The target is 4-hydroxy-tetrahydrodipicolinate reductase from Lactobacillaceae.

Target sequence: MIKAIVSGFTGSMGQKVLAMINGESDLQLVGAFNPIIKSLDPADYDLDDSVKVFNDLSQIDIAADIWIDFSIPSAVFENTKFAIEHGIRPVIGTSGMSEEQVSELKELADSKKVGGIIASNFGVSAVLMMKFAQVAAKYFDHSEVLEFHHEDKLDAPSGTAMNTAKLIHEVQGKDQESNPNEQDKIGARGGDYHGIKIHAVRLPGFVADEEVIFGGQGETLTIKQSTTDRASFMKGVRIAISEVMKRDELIIGLEKII

Starting nanobody, numbered sequentially: QVQLVESGGGLVQPGGSLRLSCVDSRSILSENVSNWYRQAPGKERELVAALFISGHPEYADSVKGRFTISRDNAKNTVYLQMRDLKPEDTAVYYCNLNDDDPSYPSPWGQGTQVTVSS

The two are predicted to dock like this:
Amino acid sequence: MIKAIVSGFTGSMGQKVLAMINGESDLQLVGAFNPIIKSLDPADYDLDDSVKVFNDLSQIDIAADIWIDFSIPSAVFENTKFAIEHGIRPVIGTSGMSEEQVSELKELADSKKVGGIIASNFGVSAVLMMKFAQVAAKYFDHSEVLEFHHEDKLDAPSGTAMNTAKLIHEVQGKDQESNPNEQDKIGARGGDYHGIKIHAVRLPGFVADEEVIFGGQGETLTIKQSTTDRASFMKGVRIAISEVMKRDELIIGLEKII
Amino acid sequence: QVQLVESGGGLVQPGGSLRLSCVDSRSILSENVSNWYRQAPGKERELVAALFISGHPEYADSVKGRFTISRDNAKNTVYLQMRDLKPEDTAVYYCNLNDDDPSYPSPWGQGTQVTVSS
């Protein structure tokens, strides 16, 4: 029985995590944490009476195996640090930590021998797309990334698309060649990461889609994933839970374990 | 695009009442925490009321007992019923769906002005 604390349990993703835990016979919810709540009565959140609710890290006095975090950027560093310091394996889906903060947590996890994971995307299809792109990048010198999100997404490129481009570049070990005489009058050629073009689409009807197109002489290869319901991320979270139980270090990215 | 449209603000005397409305065009109120915030001139935006997915409400201490948050899922609307209004309640009021997915943050609307003049 893997004992779980869920941070950010009141939010949309947190609720999906609670439902996933309830459907798994080898997982047990033991704690729920959110620093902004006032009531600590589990009944106020439709939680079983055996679950302890917390709004202050210093008050968490229960034993747990894993810390699942879908909270907010301003809280995630301290939450993760607390988990590692107390021997609780973090499974982190909250973004917003700096490279320095992640490096500090990696060092702490190494010293404490505490397995954990920080992932920007728990979607299995997106992770597989990135892994297949790494394989394809060995055989194609030219690729472009297209990402499609709902119009409400504020930043571009998406974290997943940026990571896809980074992974392709790492495999190739060189910048992709471009035509120096290319004229891009209105920015139609997209963003540029070491010669890899990244194109961002923002339209109603999308949740989170991405495709990578590799081009060669006489052929193209397209690898595409589509996400229509974020509940699909729970499969990736479940895989991550199993993996962190076997580890003694902090892993960055679900692609490192699939 | 998420369209959160606040309305119902206005000028009111101390001790008066107003009911603010926030309409969500995407019909996702039941899947999200619904919040009301306010921002007075020169001050940071502060949380006034939250309605959790379970239906449990919570309030800032300064408004507890005077304000009531509720929602009507059939109308895709969250409400803030304000009673016994005080000059310190003067602010622009915003609603926000607190989605914990940083890839899809809830944008802020234009807000609705509440002015309590003594």

All structures and outcomes here are model predictions, not laboratory measurements.

## Mutant 1

Problem: In the binder's CDR3, D99 grazes target S12, S103 grazes target K153 and R230, and P105 rests on target L154. Is D99→V/S103→D/P105→R predicted to help or hurt?

Solution: Neither, so the starting design remains the parent sequence. D103 forms a salt bridge with target K153, but V99 and R105 find no steady partner, and binder Y104 leaves target R230. The gain and losses may cancel.

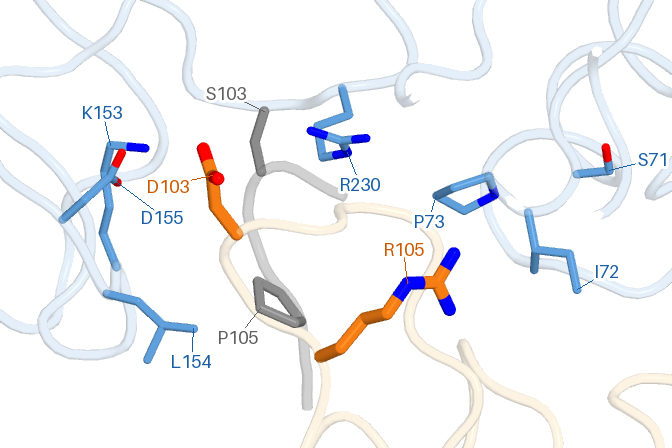
S103→D/P105→R near target K153, L154 and R230, with old side chains gray, new ones orange and target residues blue. Only one of the repeated predictions is pictured each time, with dashes for its possible hydrogen bonds; the text follows the consensus of the predictions, so the two can differ.

## Mutant 2

Problem: Binder E58, in CDR2, lies against target I37 and K38 and hydrogen-bonds to Y45 and the backbone of K38 and S39. In your view, does E58→Y make the binder stick better in the model?

Solution: Yes, predicted binding improves, and this becomes the parent sequence. Y58 settles against target D44 and Y45, and the pose shifts. Some CDR1 and CDR2 contacts go, while binder E31 and N32 gain hydrogen bonds to target K16 and S12. A ring probably suits the surface at Y45, though the new pose may matter as much.

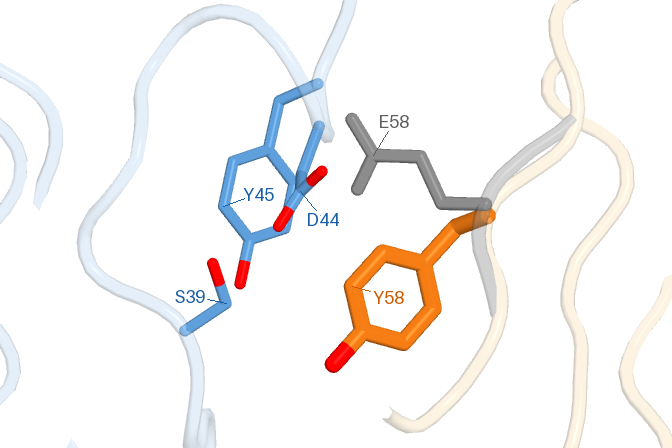
E58→Y beside target S39, D44 and Y45, with the old binder laid onto the new pose.

## Mutant 3

Problem: Binder P105 now sits against target D152 and L154. What is the computed verdict on P105→R alone?

Solution: Indifferent, with no real change, so the parent sequence stays. R105 only brushes target L154, and binder D100 loses its hydrogen bond to the target's S12 backbone. Proline's contacts seem dispensable, and arginine finds no salt bridge despite the nearby acid.

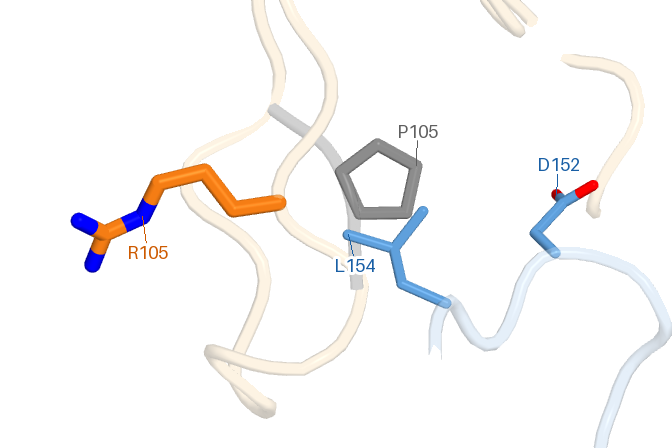
P105→R beside target D152 and L154.

## Mutant 4

Problem: The backbone of binder E31, in CDR1, hydrogen-bonds to target K16, while its charge lies near the similarly charged target D229. Binder D100 hydrogen-bonds to the backbone of target S12 and M13, and binder Y104 lies against target H150, D152 and K153. How does E31→W/D100→Q/Y104→F look?

Solution: Very poor; predicted binding deteriorates sharply, and the mutant is dropped. The model cannot place it reliably. Losing a carboxylate suited to backbone NH groups at position 100 could be responsible, but so could tryptophan's bulk or the missing tyrosine hydroxyl.

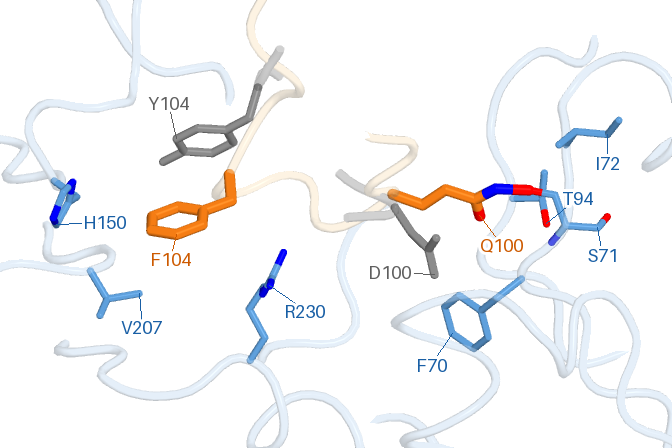
D100→Q/Y104→F with target F70, H150, V207 and R230.

## Mutant 5

Problem: Binder S54, in CDR2, makes only glancing contact with target D46. True or false: the S54→Y mutant is predicted to bind less tightly than the parent sequence.

Solution: True, and the parent sequence is kept. Y54 reaches the target's helical A19, but binder N32 loses its packing against target S12. With CDR1 as it stands, the ring may cost more nearby than it gains.

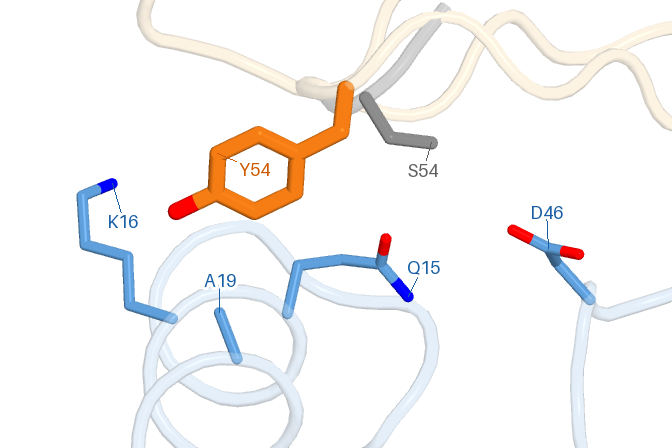
S54→Y among target Q15, K16, A19 and D46.

## Mutant 6

Problem: Binder H56 hydrogen-bonds to the target's D44 backbone and leans on its Y45 and D46. Binder D99 pairs with target R230, and binder D100 holds the target backbone at S12 and M13. Weaker or stronger in the model: H56→R/D99→T/D100→E?

Solution: Far weaker, with no trustworthy placement, so it is set aside. Threonine cannot keep the salt bridge, glutamate may overshoot the backbone site, and arginine may fit less snugly than histidine. Their effects cannot be separated.

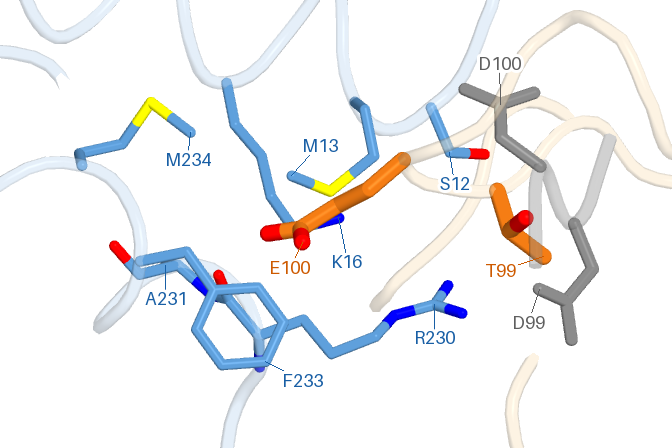
D99→T/D100→E near target S12, M13 and R230, with the mutant laid onto the parent's pose.

## Mutant 7

Problem: Binder P57, in CDR2, scarcely meets target D44. Is P57→Y expected to help or hurt?

Solution: It hurts badly, leaving the pose uncertain, and is discarded. Contacts do not explain this. Proline restricts the backbone, so it may hold its binder neighbours H56 and Y58 in position.

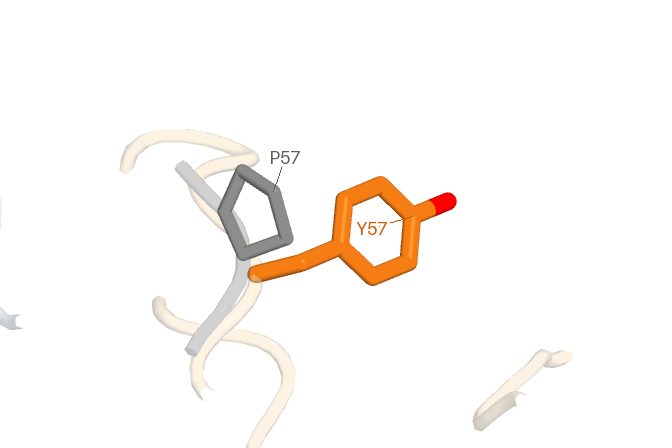
P57→Y, with no target residue close enough to be drawn.

## Mutant 8

Problem: Binder N32 hydrogen-bonds to target S12, binder F52 nestles among target T10, Q15 and Y45, and binder Y58 covers target D44 and Y45. Would you expect N32→H/F52→N/Y58→Q to improve modelled binding?

Solution: No, it makes it much worse, and the parent sequence stands. No dependable pose emerges. Replacing two rings around target Y45 with amides plausibly removes too much buried surface, although H32 may share the blame.

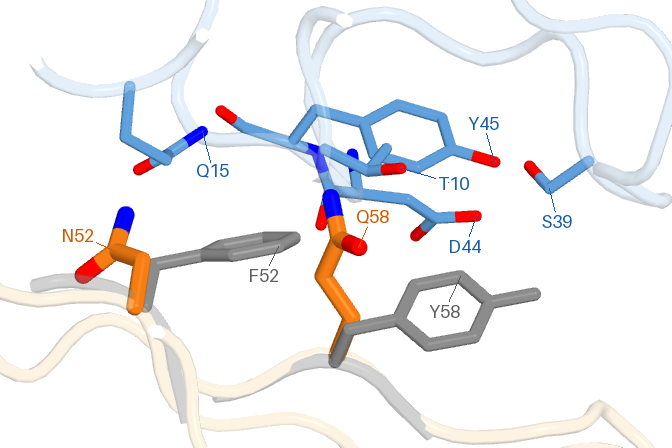
F52→N/Y58→Q near target T10, Q15, D44 and Y45, with the mutant laid onto the parent's pose.

## Mutant 9

Problem: Binder Y104 spreads across the target loop carrying H150, D152 and K153. What is the predicted verdict on Y104→K?

Solution: Strongly unfavorable, with much weaker binding, so it is not kept. K104 forms a salt bridge with target D152, but binder D99 loses target R230 and binder D100 loses the target's S12 backbone. One exposed charge pair apparently cannot replace a ring that may steady the rest of CDR3.

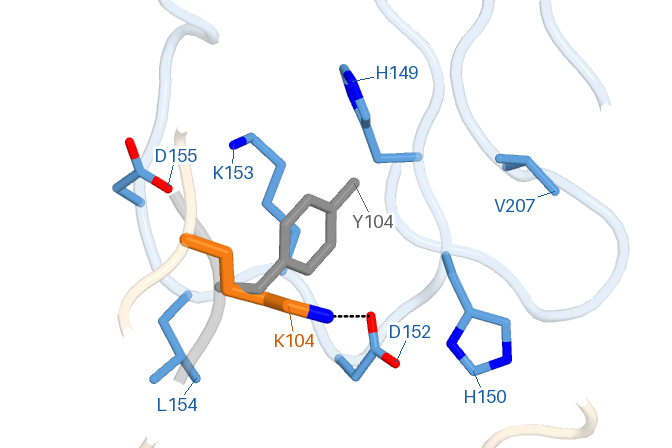
Y104→K beside target H150, D152 and K153.

## Mutant 10

Problem: Binder I28, in CDR1, has no steady target contact. Binder E31 still bonds through its backbone to target K16 and lies near target D229, and binder S54 skims target D46. How does I28→F/E31→D/S54→Y look?

Solution: Promising: predicted binding improves, giving a new parent sequence. D31 forms salt bridges with target K16 and R230, and its backbone bonds to target S12, which binder N32 and V33 release. Y54 lies on target Q15 and A19, while F28 brushes target H150 and D152. Since S54→Y alone hurt, at least one CDR1 mutation matters, perhaps because the shorter acid is better placed between the two positive charges.

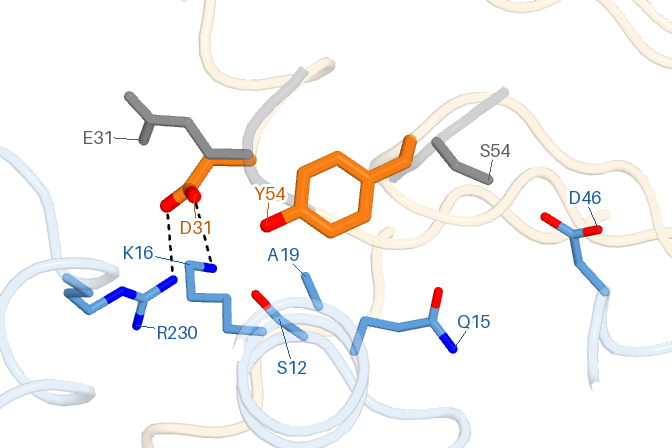
E31→D/S54→Y with target Q15, K16, A19 and R230.

## Mutant 11

Problem: Binder Y54 now rests on the target helix at Q15 and A19. True or false: Y54→D is predicted to bind less tightly than the parent sequence.

Solution: True, by a wide margin, and Y54 stays. The model finds no convincing pose. Aspartate offers little surface to cover the alanine and may be repelled by target D46.

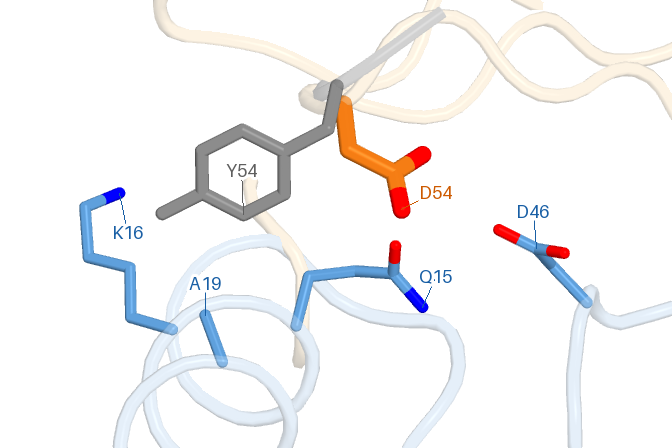
Y54→D near target Q15, A19 and D46, with the mutant laid onto the parent's pose.

## Mutant 12

Problem: Y54→S removes the same binder ring from target Q15 and A19, restoring the original residue. Weaker or stronger, as computed?

Solution: Weaker, so Y54 is retained. S54 just reaches target D46, and binder D31 loses both salt bridges, while binder N32 and V33 return to target S12. Tyrosine thus helps here though it hurt earlier, probably by supporting the arrangement in which D31 meets its partners.

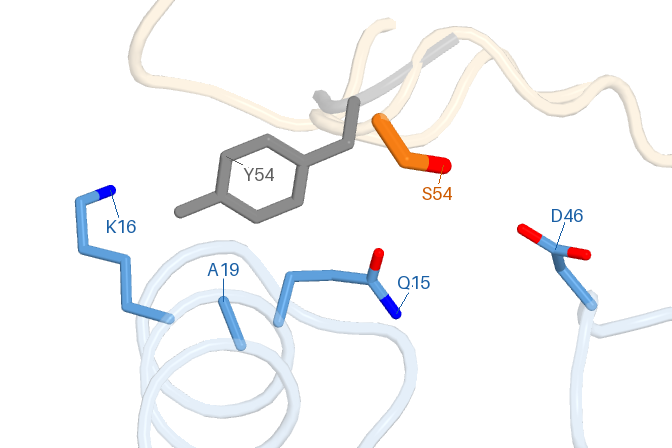
Y54→S among target Q15, K16, A19 and D46.

## Mutant 13

Problem: Binder V33, in CDR1, sits against target G11. Does V33→H help or hurt predicted binding?

Solution: It hurts greatly and is dropped, with no reliable pose. Glycine lets a partner come right up to the backbone, probably leaving too little room at this position for a larger, polar ring.

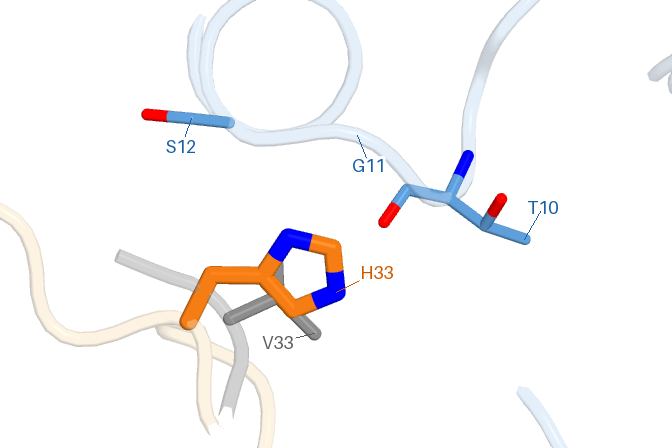
V33→H beside target T10, G11 and S12, with the mutant laid onto the parent's pose.

## Mutant 14

Problem: Binder I53, in CDR2, fits against target S12, Q15 and K16 at the start of a helix. Do you think I53→F makes the binder hold on better in the model?

Solution: No, predicted binding is far worse, and I53 stays. The mutant cannot be placed with confidence. Both residues are hydrophobic, so size or shape is the likely problem.

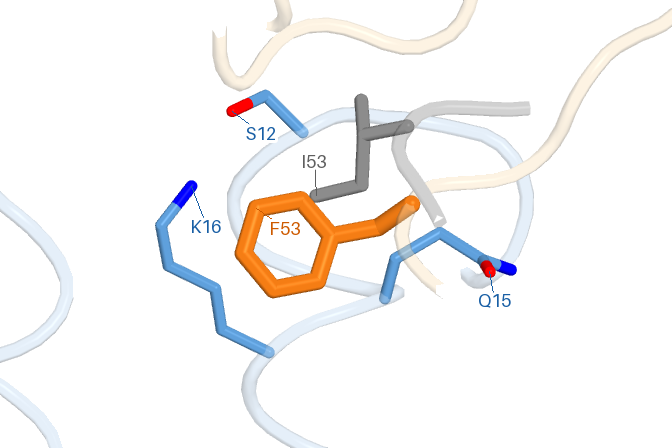
I53→F against target S12, Q15 and K16.

## Mutant 15

Problem: Binder N98, in CDR3, lightly contacts target G11 and S12. What is the modelled verdict on N98→F?

Solution: Favorable, with stronger predicted binding, and it becomes the parent sequence. F98 lies against target G11. Binder D100 gains a hydrogen bond to target S12 and binder D101 a salt bridge with target R230, though binder D31 loses its backbone bond to target S12. The flat ring probably fills spare room over the glycine and settles CDR3.

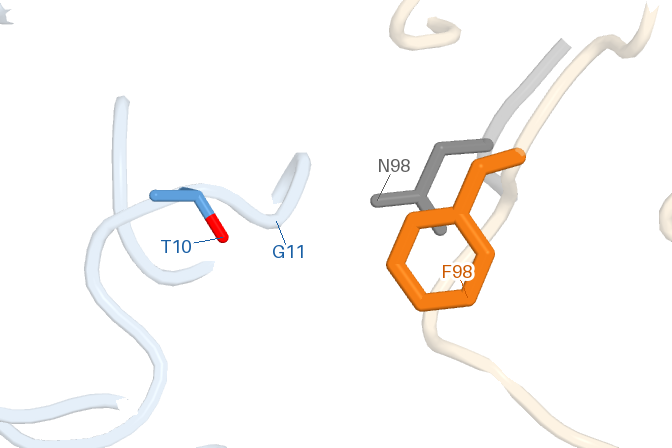
N98→F beside target T10 and G11.

## Mutant 16

Problem: Binder S103 hydrogen-bonds to target K153 and pairs backbone to backbone with target L154. How does S103→N look?

Solution: Unremarkable, with predicted binding about unchanged, so S103 stays. N103 keeps the backbone bond and trades target K153 for contact with target D155. The backbone may matter more here than the side chain.

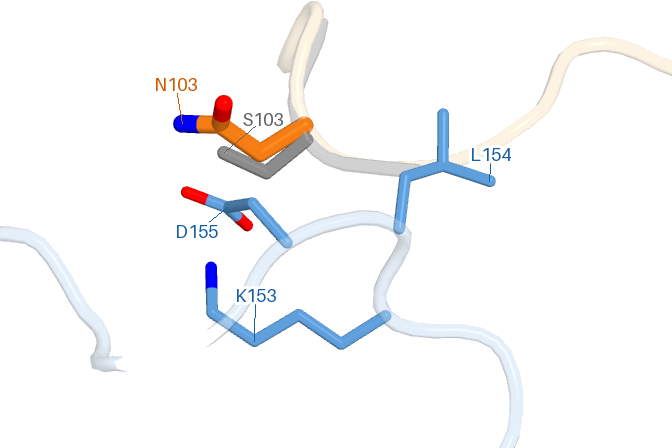
S103→N beside target K153, L154 and D155.

## What this target wants

The best design carries I28→F/E31→D/S54→Y/E58→Y/N98→F. It has a confidently modelled interface and is predicted to bind far better than the start.

Final sequence: QVQLVESGGGLVQPGGSLRLSCVDSRSFLSDNVSNWYRQAPGKERELVAALFIYGHPYYADSVKGRFTISRDNAKNTVYLQMRDLKPEDTAVYYCNLFDDDPSYPSPWGQGTQVTVSS

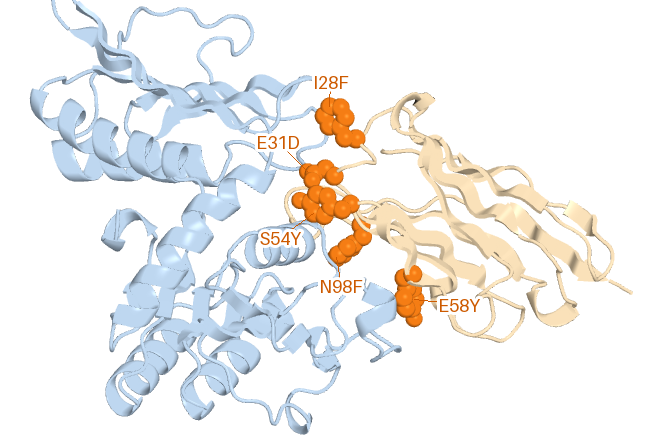
The whole final complex, with the target pale blue, the binder pale orange and side chains that differ from the start as orange spheres.

The predictions favor aromatic binder residues on several surfaces: F52 and Y58 around target Y45, F98 over target G11, and Y104 along target D152 and K153. Binder Y54, on target Q15 and A19, is favored only alongside the F28/D31 pair. Compact aliphatic side chains suit binder positions 33 and 53, and proline suits 57.

The favored design also presents short acids. Binder D31, D99 and D101 surround target R230, D31 also pairs with target K16, and binder D100 holds the target backbone at S12 and M13, though none of these acids was mutated alone. Binder H56 and the salt bridges from binder R26 and K64 to target D152 and D44 add further contacts.

Binder positions 103 and 105 appear tolerant. The predictions argue against rings at 33, 53 or 57, an acid at 54, and trading the ring at 104 for a charge pair.